Mutating a minibinder against a Sphingobacterium DUF4890 protein

The starting design was a three-helix minibinder of 69 residues, modelled against a DUF4890 domain-containing protein from an unclassified Sphingobacterium. All structures and mutation effects here came from calculation, and none was measured at the bench.

Target sequence: MMVRLKQVITTICLIWFACFVAQGQSRQERFEAIEKQKSAYITKQLKLTPAEAQRFFPLYNQYTKEIMDVKSQKNKRAADAGNSPRSNNFRGGQDIIEYDAKEVEIKKKYRGKFAEVLDQTRASRFFAIEQEFIKLLYKELDSRNKND

Starting binder: QKLSDEELEELIDIALYILMFLGDDIDDLAASLGDSDSDAARFLKRIKKVAKALSDEFGDDFFKDFFNQ

The predicted pose of the binder on its target:
């Protein structure tokens, strides 16, 4: 009984996922509500004034673009692991470490830029706030999937 | 069926956003919350597996516009 329903639901989810992504929807439109929630969360947690927000969010948008580009490249390289002329473990590990190093360098660069428009404390605090927001989304996902 | 089409779309959007941010670090996040085998962790791994299968079938660029605007 449940096995048949499970298979039908899984198939429908896969088809919908493929159609949803294949429609070529812009990332901005799909994530608009989440990005608004994230921006409001950051504003509240950093206690940004309107003037500070006007200077901060353009830098935040540049930071997000740079970080997500590196994360996308890391995820693509991890998926392609297994056909390297070098050891799979070594190549995958070295590529992952290199991408992790790039993320740290981007974070250091933007910590400096954020400090110029805010202060040192809030510039450093931003990275923890970003992690806190992802944890909130994870808990929301878990709450909505609670059938066990 | 418990989920409406709108609710399922929201779940997939939340999942894709988390995956875009965390990548392979899902297990680390789940462990930090004391919930290594949560419904969310299972769902995220499933969505990741489906996204990989689609990328393999339709080419490497299938998800680049999705992750890199």
């Amino acid at each position: 009984m449940m096995v048949r329903l499970k298979q039908v639901i899984t198939t429908i989810c896969l088809i919908w996922f493929a159609c949803f992504v294949a429609q070529g929807q812009s990332r901005q439109e799909r994530f608009e509500a989440i990005e608004k929630q994230k921006s409001a969360y950051i504003t509240k947690q950093l206690k940004l004034t309107p003037a500070e927000a006007q200077r901060f969010f353009p830098l935040y948008n540049q930071y997000t673009k740079e970080i997500m580009d590196v994360k996308s490249q890391k995820n693509k390289r991890a998926a392609d692991a297994g056909n390297s002329p070098r050891s799979n473990n070594f190549r995958g590990g070295q590529d992952i470490i290199e991408y992790d190093a790039k993320e740290v360098e981007i974070k250091k660069k933007y910590r400096g830029k954020f400090a110029e428009v805010l202060d040192q404390t809030r510039a450093s605090r931003f990275f923890a706030i970003e992690q806190e927001f992802i944890k909130l989304l994870y808990k929301e996902l878990d709450s909505r999937n609670k059938n066990d | 069926q418990k989920l409406s089409d709108e609710e399922l779309e929201e779940l997939i959007d939340i999942a894709l956003y988390i995956l875009m941010f965390l990548g392979d670090d899902i297990d680390d996040l789940a462990a930090s919350l004391g919930d290594s085998d949560s419904d969310a962790a299972r769902f995220l791994k499933r969505i990741k597996k489906v996204a990989k299968a689609l990328s393999d079938e339709f080419g490497d660029d299938f998800f680049k516009d999705f992750f890199n605007q």

The binder's first helix lay across several target helices, with its Tyr17 among target Phe31, Ile34, Glu35, Ile134 and Leu137, its Phe21 against target Met68 and Ile134, and its Glu10 paired with target Arg144. The second helix, the following loop and the start of the third helix gathered around target Tyr138, Leu141 and Asp142. The binder's tail reached target Arg27, Phe31 and Lys76. Each variant was made from, and compared with, the best design so far, called the template.

1. K2N/A41M/D60M/K64Y changed binder Lys2, which had no steady contact, Ala41, which grazed target Tyr138, and the tail residues Asp60 and Lys64, respectively salt-bridged to target Lys76 and pressed against its like charge. Predicted binding was stronger, and this became the template. Binder Met41 packed against target Tyr138 and binder Tyr64 against target Ser72. Added packing and less repulsion may have outweighed the lost salt bridge.

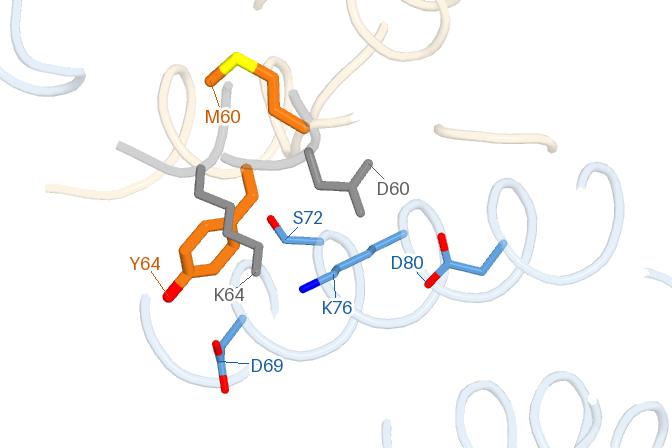
K64Y and D60M near target Asp69, Ser72, Lys76 and Asp80, with old side chains gray, new ones orange and target residues blue. Here and below, any dashes link polar atoms that lie close in one sampled model; the text goes by what most predictions agree on, which may be fewer bonds.

2. D35M/F43L/F67Y replaced the binder's loop Asp35, close to target Asp142, its third-helix Phe43, resting on target Leu141, and its Phe67, brushing target Arg27. The variant ranked far lower. No reliable binding arrangement emerged, so there were no new contacts to interpret, though leucine might have filled the space beside target Leu141 less well.

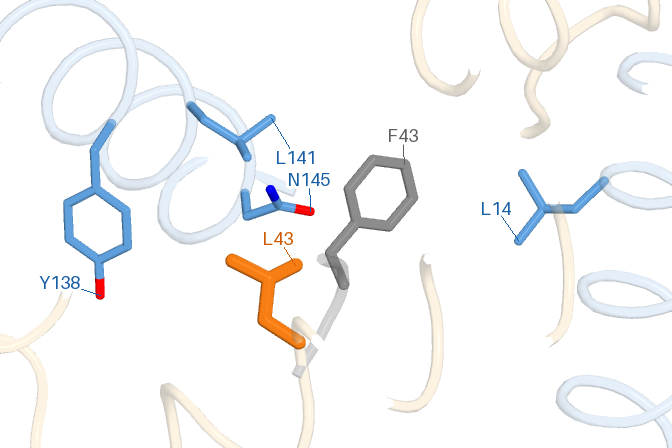
F43L laid onto the template's pose, with target Leu14, Tyr138, Leu141 and Asn145.

3. A15M/Y17Q/R46L/L54K altered binder Tyr17, nestled between target Phe31 and Leu137, and three binder residues with only marginal contacts. The calculation strongly disfavored it and could not place the binder with confidence. Loss of the aromatic ring was a plausible cause, since glutamine offers much less nonpolar surface.

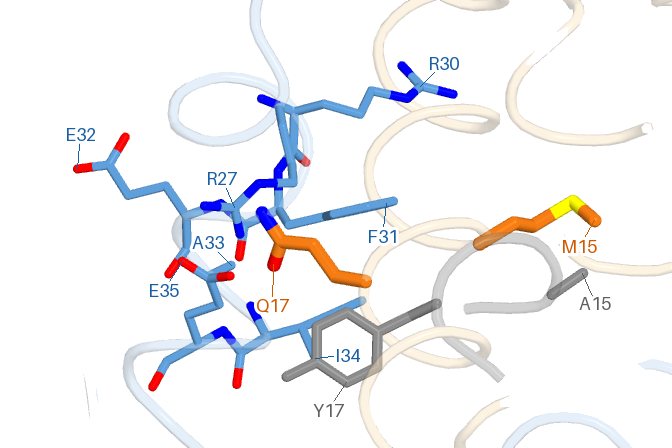
Y17Q and A15M overlaid on the template's pose, near target Arg30, Phe31, Ile34 and Glu35.

4. Y17N/F43K/Y64H/F66L exchanged four binder aromatics: Tyr17 in its largely hydrophobic site, Phe43 on target Leu141, Tyr64 on target Ser72, and Phe66 on target Val21, Ala22 and Phe31. The set was expected to reduce affinity sharply. The complex was too uncertain to read, but polar groups at two hydrophobic contacts probably contributed.

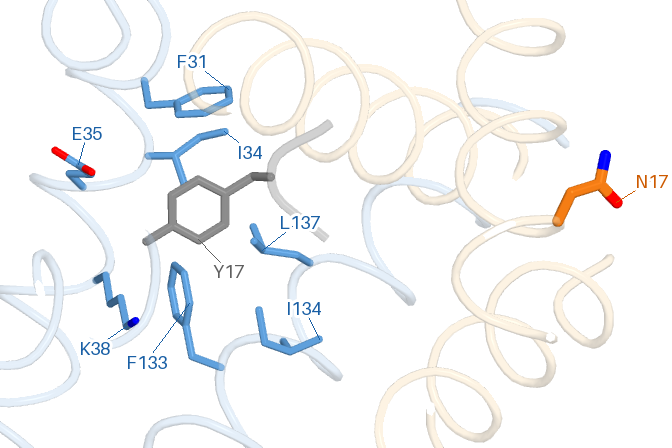
Y17N on the template's pose, among target Phe31, Ile34, Glu35, Ile134 and Leu137.

5. D39P/F43R/F66Y/F67Y involved binder Asp39, at the fringe of target Asp142, Phe43 on target Leu141, and two tail phenylalanines near target Phe31 and Arg27. Predicted binding was much weaker. The binder shifted, its Arg43 hydrogen-bonding to target Asn145 and its Tyr67 to target Glu35, while its Tyr66 met target Gln28 and Glu32. These polar partners apparently could not make up for the lost hydrophobic packing.

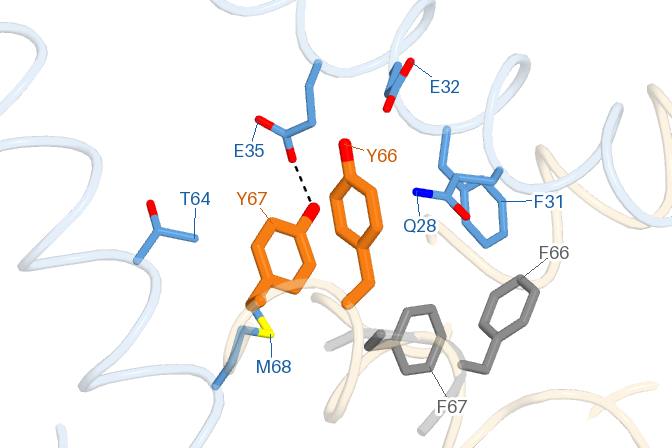
F67Y and F66Y near target Gln28, Glu32, Glu35 and Met68, with the old binder laid onto the new pose.

6. Q1S/I14M/L29F/F67S changed the binder's free N-terminal residue, Ile14 on target Leu137 and Leu141, second-helix Leu29 on target Tyr138, and the lightly engaged Phe67. The variant ranked higher and was carried forward. In a shifted pose, binder Met14 lay against target Glu140 and Leu141, and binder Phe29 spanned target Ile134, Lys135 and Tyr138. Broader coverage of that target helix may explain the gain, although no mutation was tested alone.

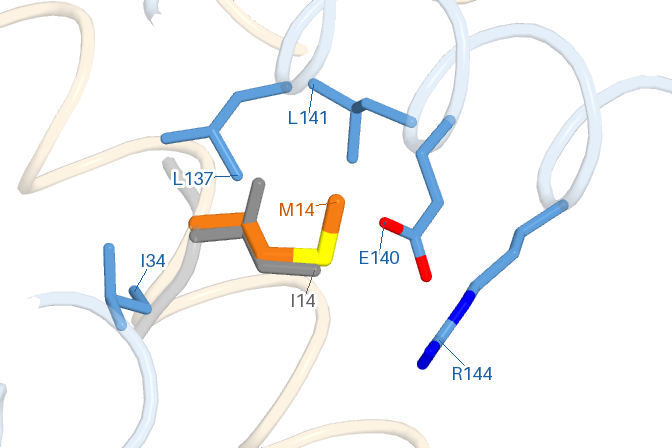
I14M beside target Ile34, Leu137, Glu140, Leu141 and Arg144.

7. L11M/M14R/F29E/F62Y revisited binder Met14 and Phe29 on that same target helix, along with Leu11, on target Leu141 and Arg144, and Phe62, just reaching target Phe17. It was expected to hurt badly. Binder Met11 kept the old contacts and Arg14 formed a salt bridge with target Glu140, but binder Glu29 held nothing steadily. Giving up the ring's packing was the likeliest cost.

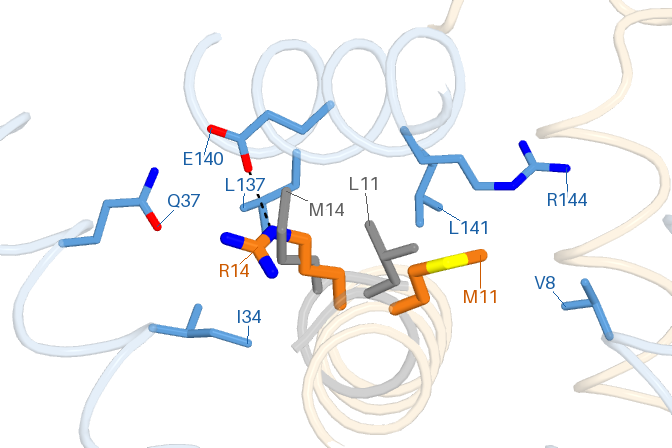
M14R and L11M with target Leu137, Glu140, Leu141 and Arg144.

8. D35S/S38E/D39N/F43Q covered binder Asp35 and Ser38, both hydrogen-bonded to target Tyr138, the peripheral Asp39, and Phe43 on target Leu141. This combination ranked far lower. Both side-chain bonds disappeared as the binder moved, and although its Gln43 bonded to target Asp142, its Ala40 stopped packing against target Leu141 and Asp142. The close fit around the start of the third helix seemed to have loosened.

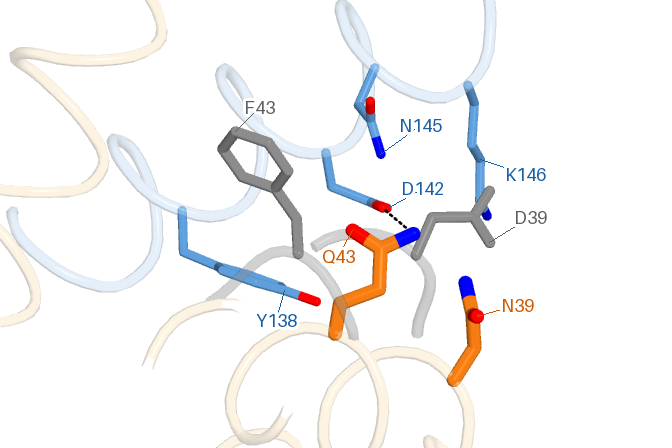
F43Q and D39N near target Tyr138, Asp142 and Asn145, with the old binder superposed on the new pose.

9. S1N/S38Y/F62V replaced binder Ser38, a hydrogen-bond partner of target Tyr138, and binder Ser1 and Phe62, which skimmed target Asp148 and Phe17. Predicted affinity fell steeply. The repositioned binder set its Asn1 on target Arg4 and its Val62 on target Trp16, while its Tyr38 found no partner. Tyrosine was perhaps too bulky for this loop, which also lost the bond from binder Asp35 to target Tyr138.

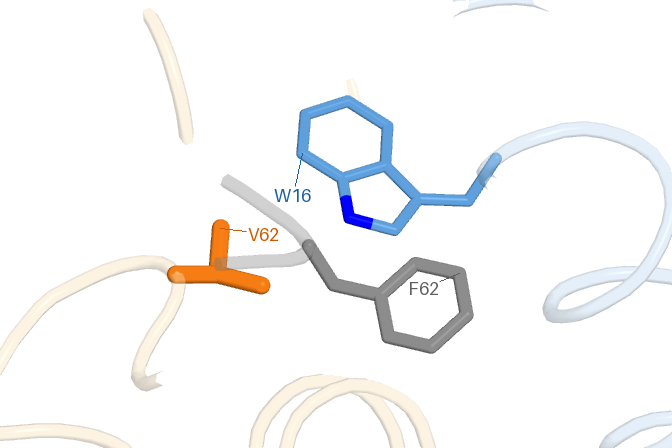
F62V beside target Trp16, with the old binder placed on the new pose.

10. L11M/I12V/I18W/F58K affected binder Leu11, on target Leu141 and Arg144, binder Ile18, on target Leu137 and Tyr138, and two residues without steady target contacts. The variant was heavily disfavored by the calculation. With no trustworthy complex the cause stayed open, though tryptophan could have crowded a site that accommodated isoleucine.

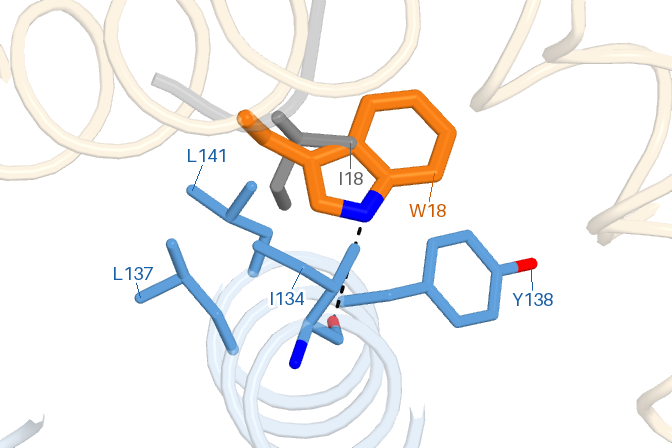
I18W with target Ile134, Leu137, Tyr138 and Leu141.

11. Y17F/D24Q/L33I/D35L removed the hydroxyl of binder Tyr17, next to target Glu35, and changed binder Asp24, near target Lys74, and binder Leu33 and Asp35, both touching target Tyr138. Predicted binding was far weaker, and the binder had no dependable placement. The hydroxyl may have mattered, as it had bonded to target Glu35 and Lys38 in the starting design, but this template lacked those bonds and the other mutations could have been responsible.

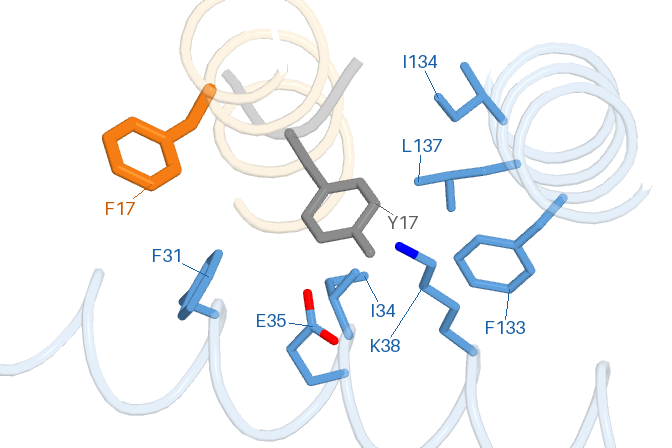
Y17F among target Phe31, Ile34, Glu35, Lys38 and Leu137.

12. M41A/L44E/F62L/Y64V swapped binder Met41 and Leu44, which shared target Tyr138, the latter also touching target Leu141. In the tail it replaced the marginal Phe62 and Tyr64, which rested on target Lys71, Ser72 and Asn75. It ranked far below the template. The pose shifted, and binder Ala41, Glu44 and Val64 all lacked steady contacts. Burying a carboxylate is costly, which made binder Glu44 a reasonable suspect.

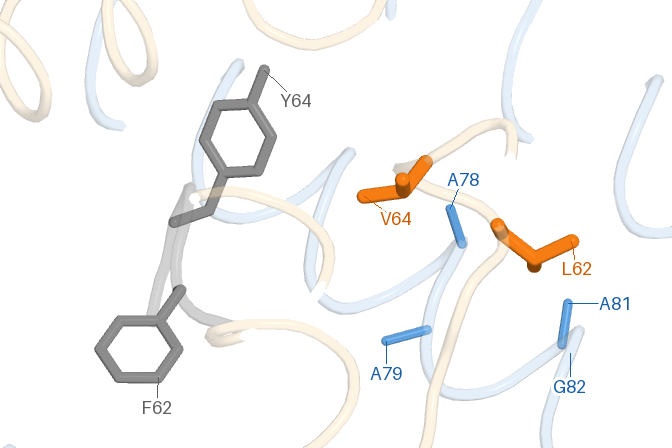
F62L and Y64V with target Ala78, Ala79, Ala81 and Gly82, the old binder laid onto the new pose.

13. M14F/A53L/L54K changed binder Met14, on target Glu140 and Leu141, the unengaged binder Ala53, and Leu54, which grazed target Phe17. The mutations were expected to reduce affinity. Binder Phe14 reached target Ile34, Leu137, Glu140 and Arg144 but left Leu141 as the pose moved. A rigid ring may have fitted less easily than flexible methionine, though the contacts gave no clear answer.

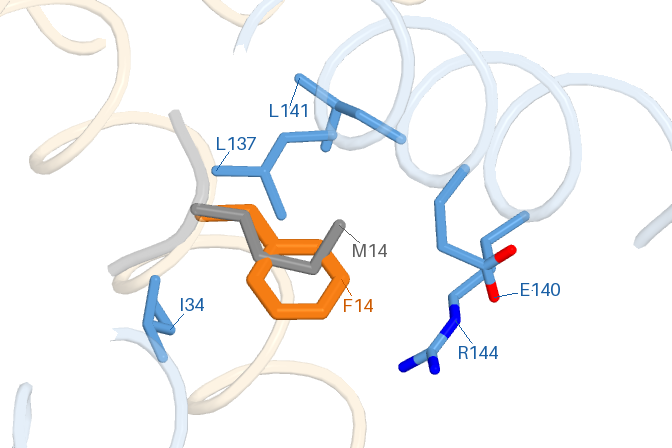
M14F beside target Ile34, Leu137, Glu140, Leu141 and Arg144.

14. E10K/F43Y/E57A/Y64F reversed the charge of binder Glu10, paired with target Arg144, and altered binder Phe43 on target Leu141, the unengaged binder Glu57, and binder Tyr64 on target Lys71, Ser72 and Asn75. The calculation disfavored it. Both aromatic positions kept their partners despite a shift, whereas binder Lys10 had none, pointing to the broken salt bridge as a likely cause.

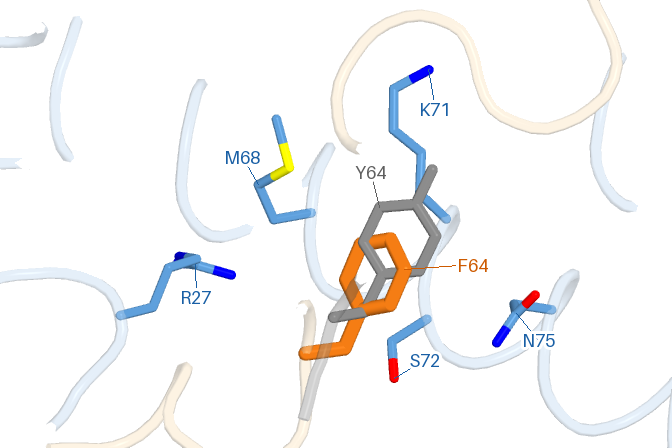
Y64F near target Met68, Lys71, Ser72 and Asn75.

15. Y17M/D39R/A40S/Y64E replaced binder Tyr17 and Tyr64 at their respective sites by target Phe31 and Ser72, the peripheral binder Asp39, and binder Ala40, tucked against target Tyr138, Leu141 and Asp142. A large loss of affinity was predicted. Binder Met17 missed target Phe31 and Ile134, binder Ser40 bonded to target Asp142 but left Leu141, and binder Glu64 disengaged. Thinner hydrophobic packing in the shifted complex probably outweighed the new bond.

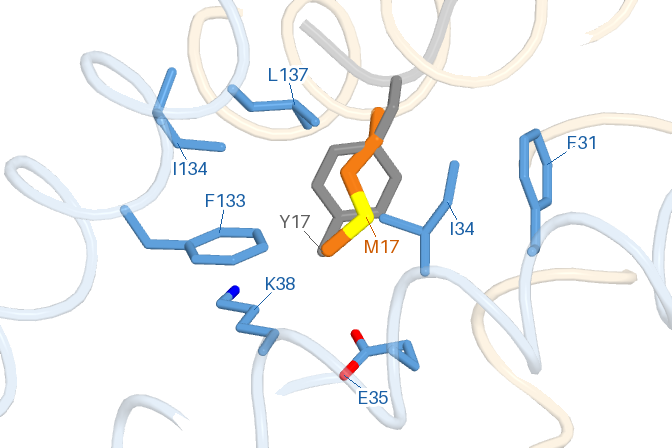
Y17M among target Phe31, Ile34, Glu35, Ile134 and Leu137.

16. I12V/L22Y/E57R/F66L took in binder Ile12 and Glu57, neither steadily engaged, Leu22 at the edge of target Ile134, and Phe66 on target Arg27. This variant ranked lower. Binder Tyr22 packed against target Ile134 and binder Leu66 against target Phe31, while binder Phe21 traded target Gln131 for Met68 and binder Phe29 lost target Lys135. These mixed changes did not clearly explain the result.

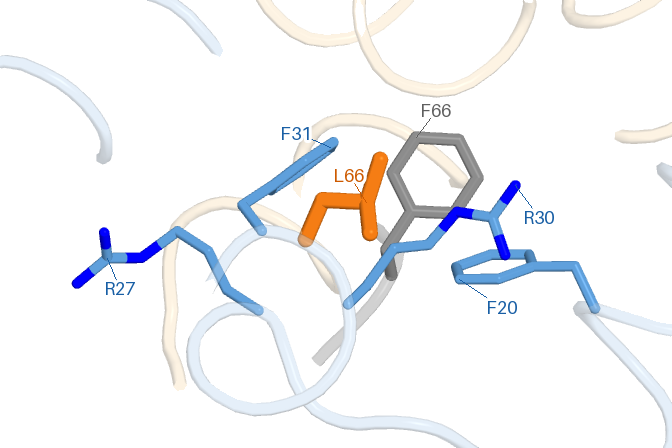
F66L with target Phe20, Arg27, Arg30 and Phe31.

17. M14F/I18W/M41N/A51Q changed binder Met14, Ile18 and Met41, which together covered target Leu137, Tyr138, Glu140 and Leu141, plus the noncontacting binder Ala51. Predicted binding was much weaker. The binder sat in a different pose, with its Phe14 on target Arg27, Phe31 and Ile34 and its Trp18 on target Ile134. Two larger rings a helical turn apart may have been more than the original site could hold.

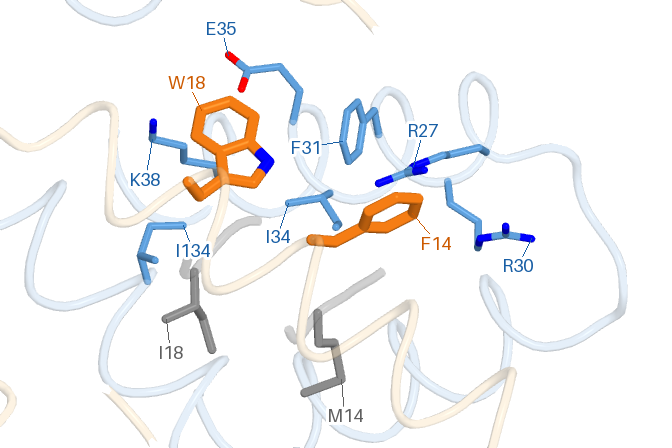
M14F and I18W near target Arg27, Phe31, Ile34 and Ile134.

18. D35M/D39S/L44I replaced binder Asp35, bonded to target Tyr138 but close to the like-charged target Asp142, binder Asp39, skimming target Asn145 and Lys146, and binder Leu44, on target Tyr138 and Leu141. It was expected to enhance affinity and became the template. Binder Met35 packed against target Tyr138, Lys139 and Asp142, with a backbone hydrogen bond to the tyrosine. Binder Ser39 made a backbone bond to target Asp142, and binder Ile44 kept the old contacts. Less charge repulsion and more packing probably helped. D35M had also appeared in variant 2, suggesting that the loss there came from its companions or the earlier template.

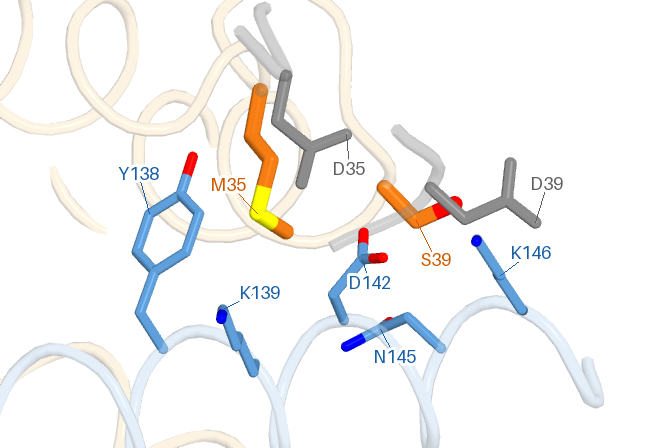
D35M and D39S beside target Tyr138, Lys139, Asp142 and Asn145.

Variant 18 was the best design overall and ranked far higher than the start. It combined K2N/A41M/D60M/K64Y, Q1S/I14M/L29F/F67S and D35M/D39S/L44I, and its interface was predicted with confidence.

Final binder: SNLSDEELEELIDMALYILMFLGDDIDDFAASLGMSDSSAMRFIKRIKKVAKALSDEFGMDFFYDFSNQ

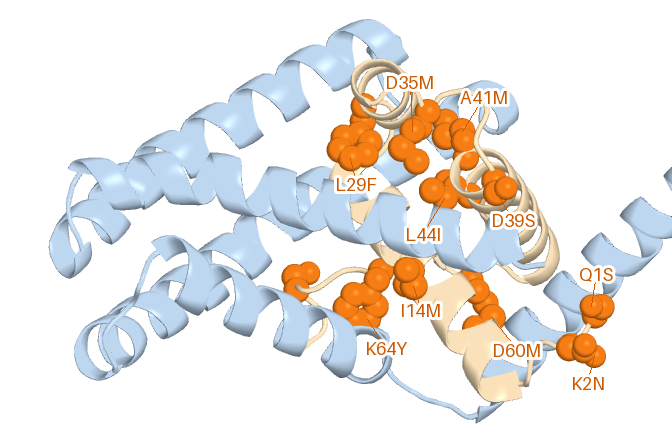
The final complex, with the target pale blue, the binder pale orange and side chains that differ from the start as orange spheres.

The predictions favored a binder that covered the target helix from Ile134 to Leu141, and the neighboring Phe31, with well-fitted hydrophobic side chains. On the binder's first helix that meant tyrosine at 17, phenylalanine at 21, and nonaromatic hydrophobics at 11, 14 and 18, with Glu10 alongside to pair with target Arg144. Around target Tyr138 and Leu141, the favored binder carried rings at 29 and 43, methionine at 35, small Ser38 and Ala40, and leucine or isoleucine at 44. Neutral residues at binder 35 and 39 suited the approach to target Asp142.

The calculations disfavored every variant that replaced binder Tyr17, Ser38 or Phe43, put an aromatic ring at 14 or 18, placed glutamate at 29 or 44, or reversed the charge at 10. Since mutations always came in groups, these preferences remained inferences, but new salt bridges and hydrogen bonds repeatedly failed to rescue predicted binding once the central hydrophobic packing was lost.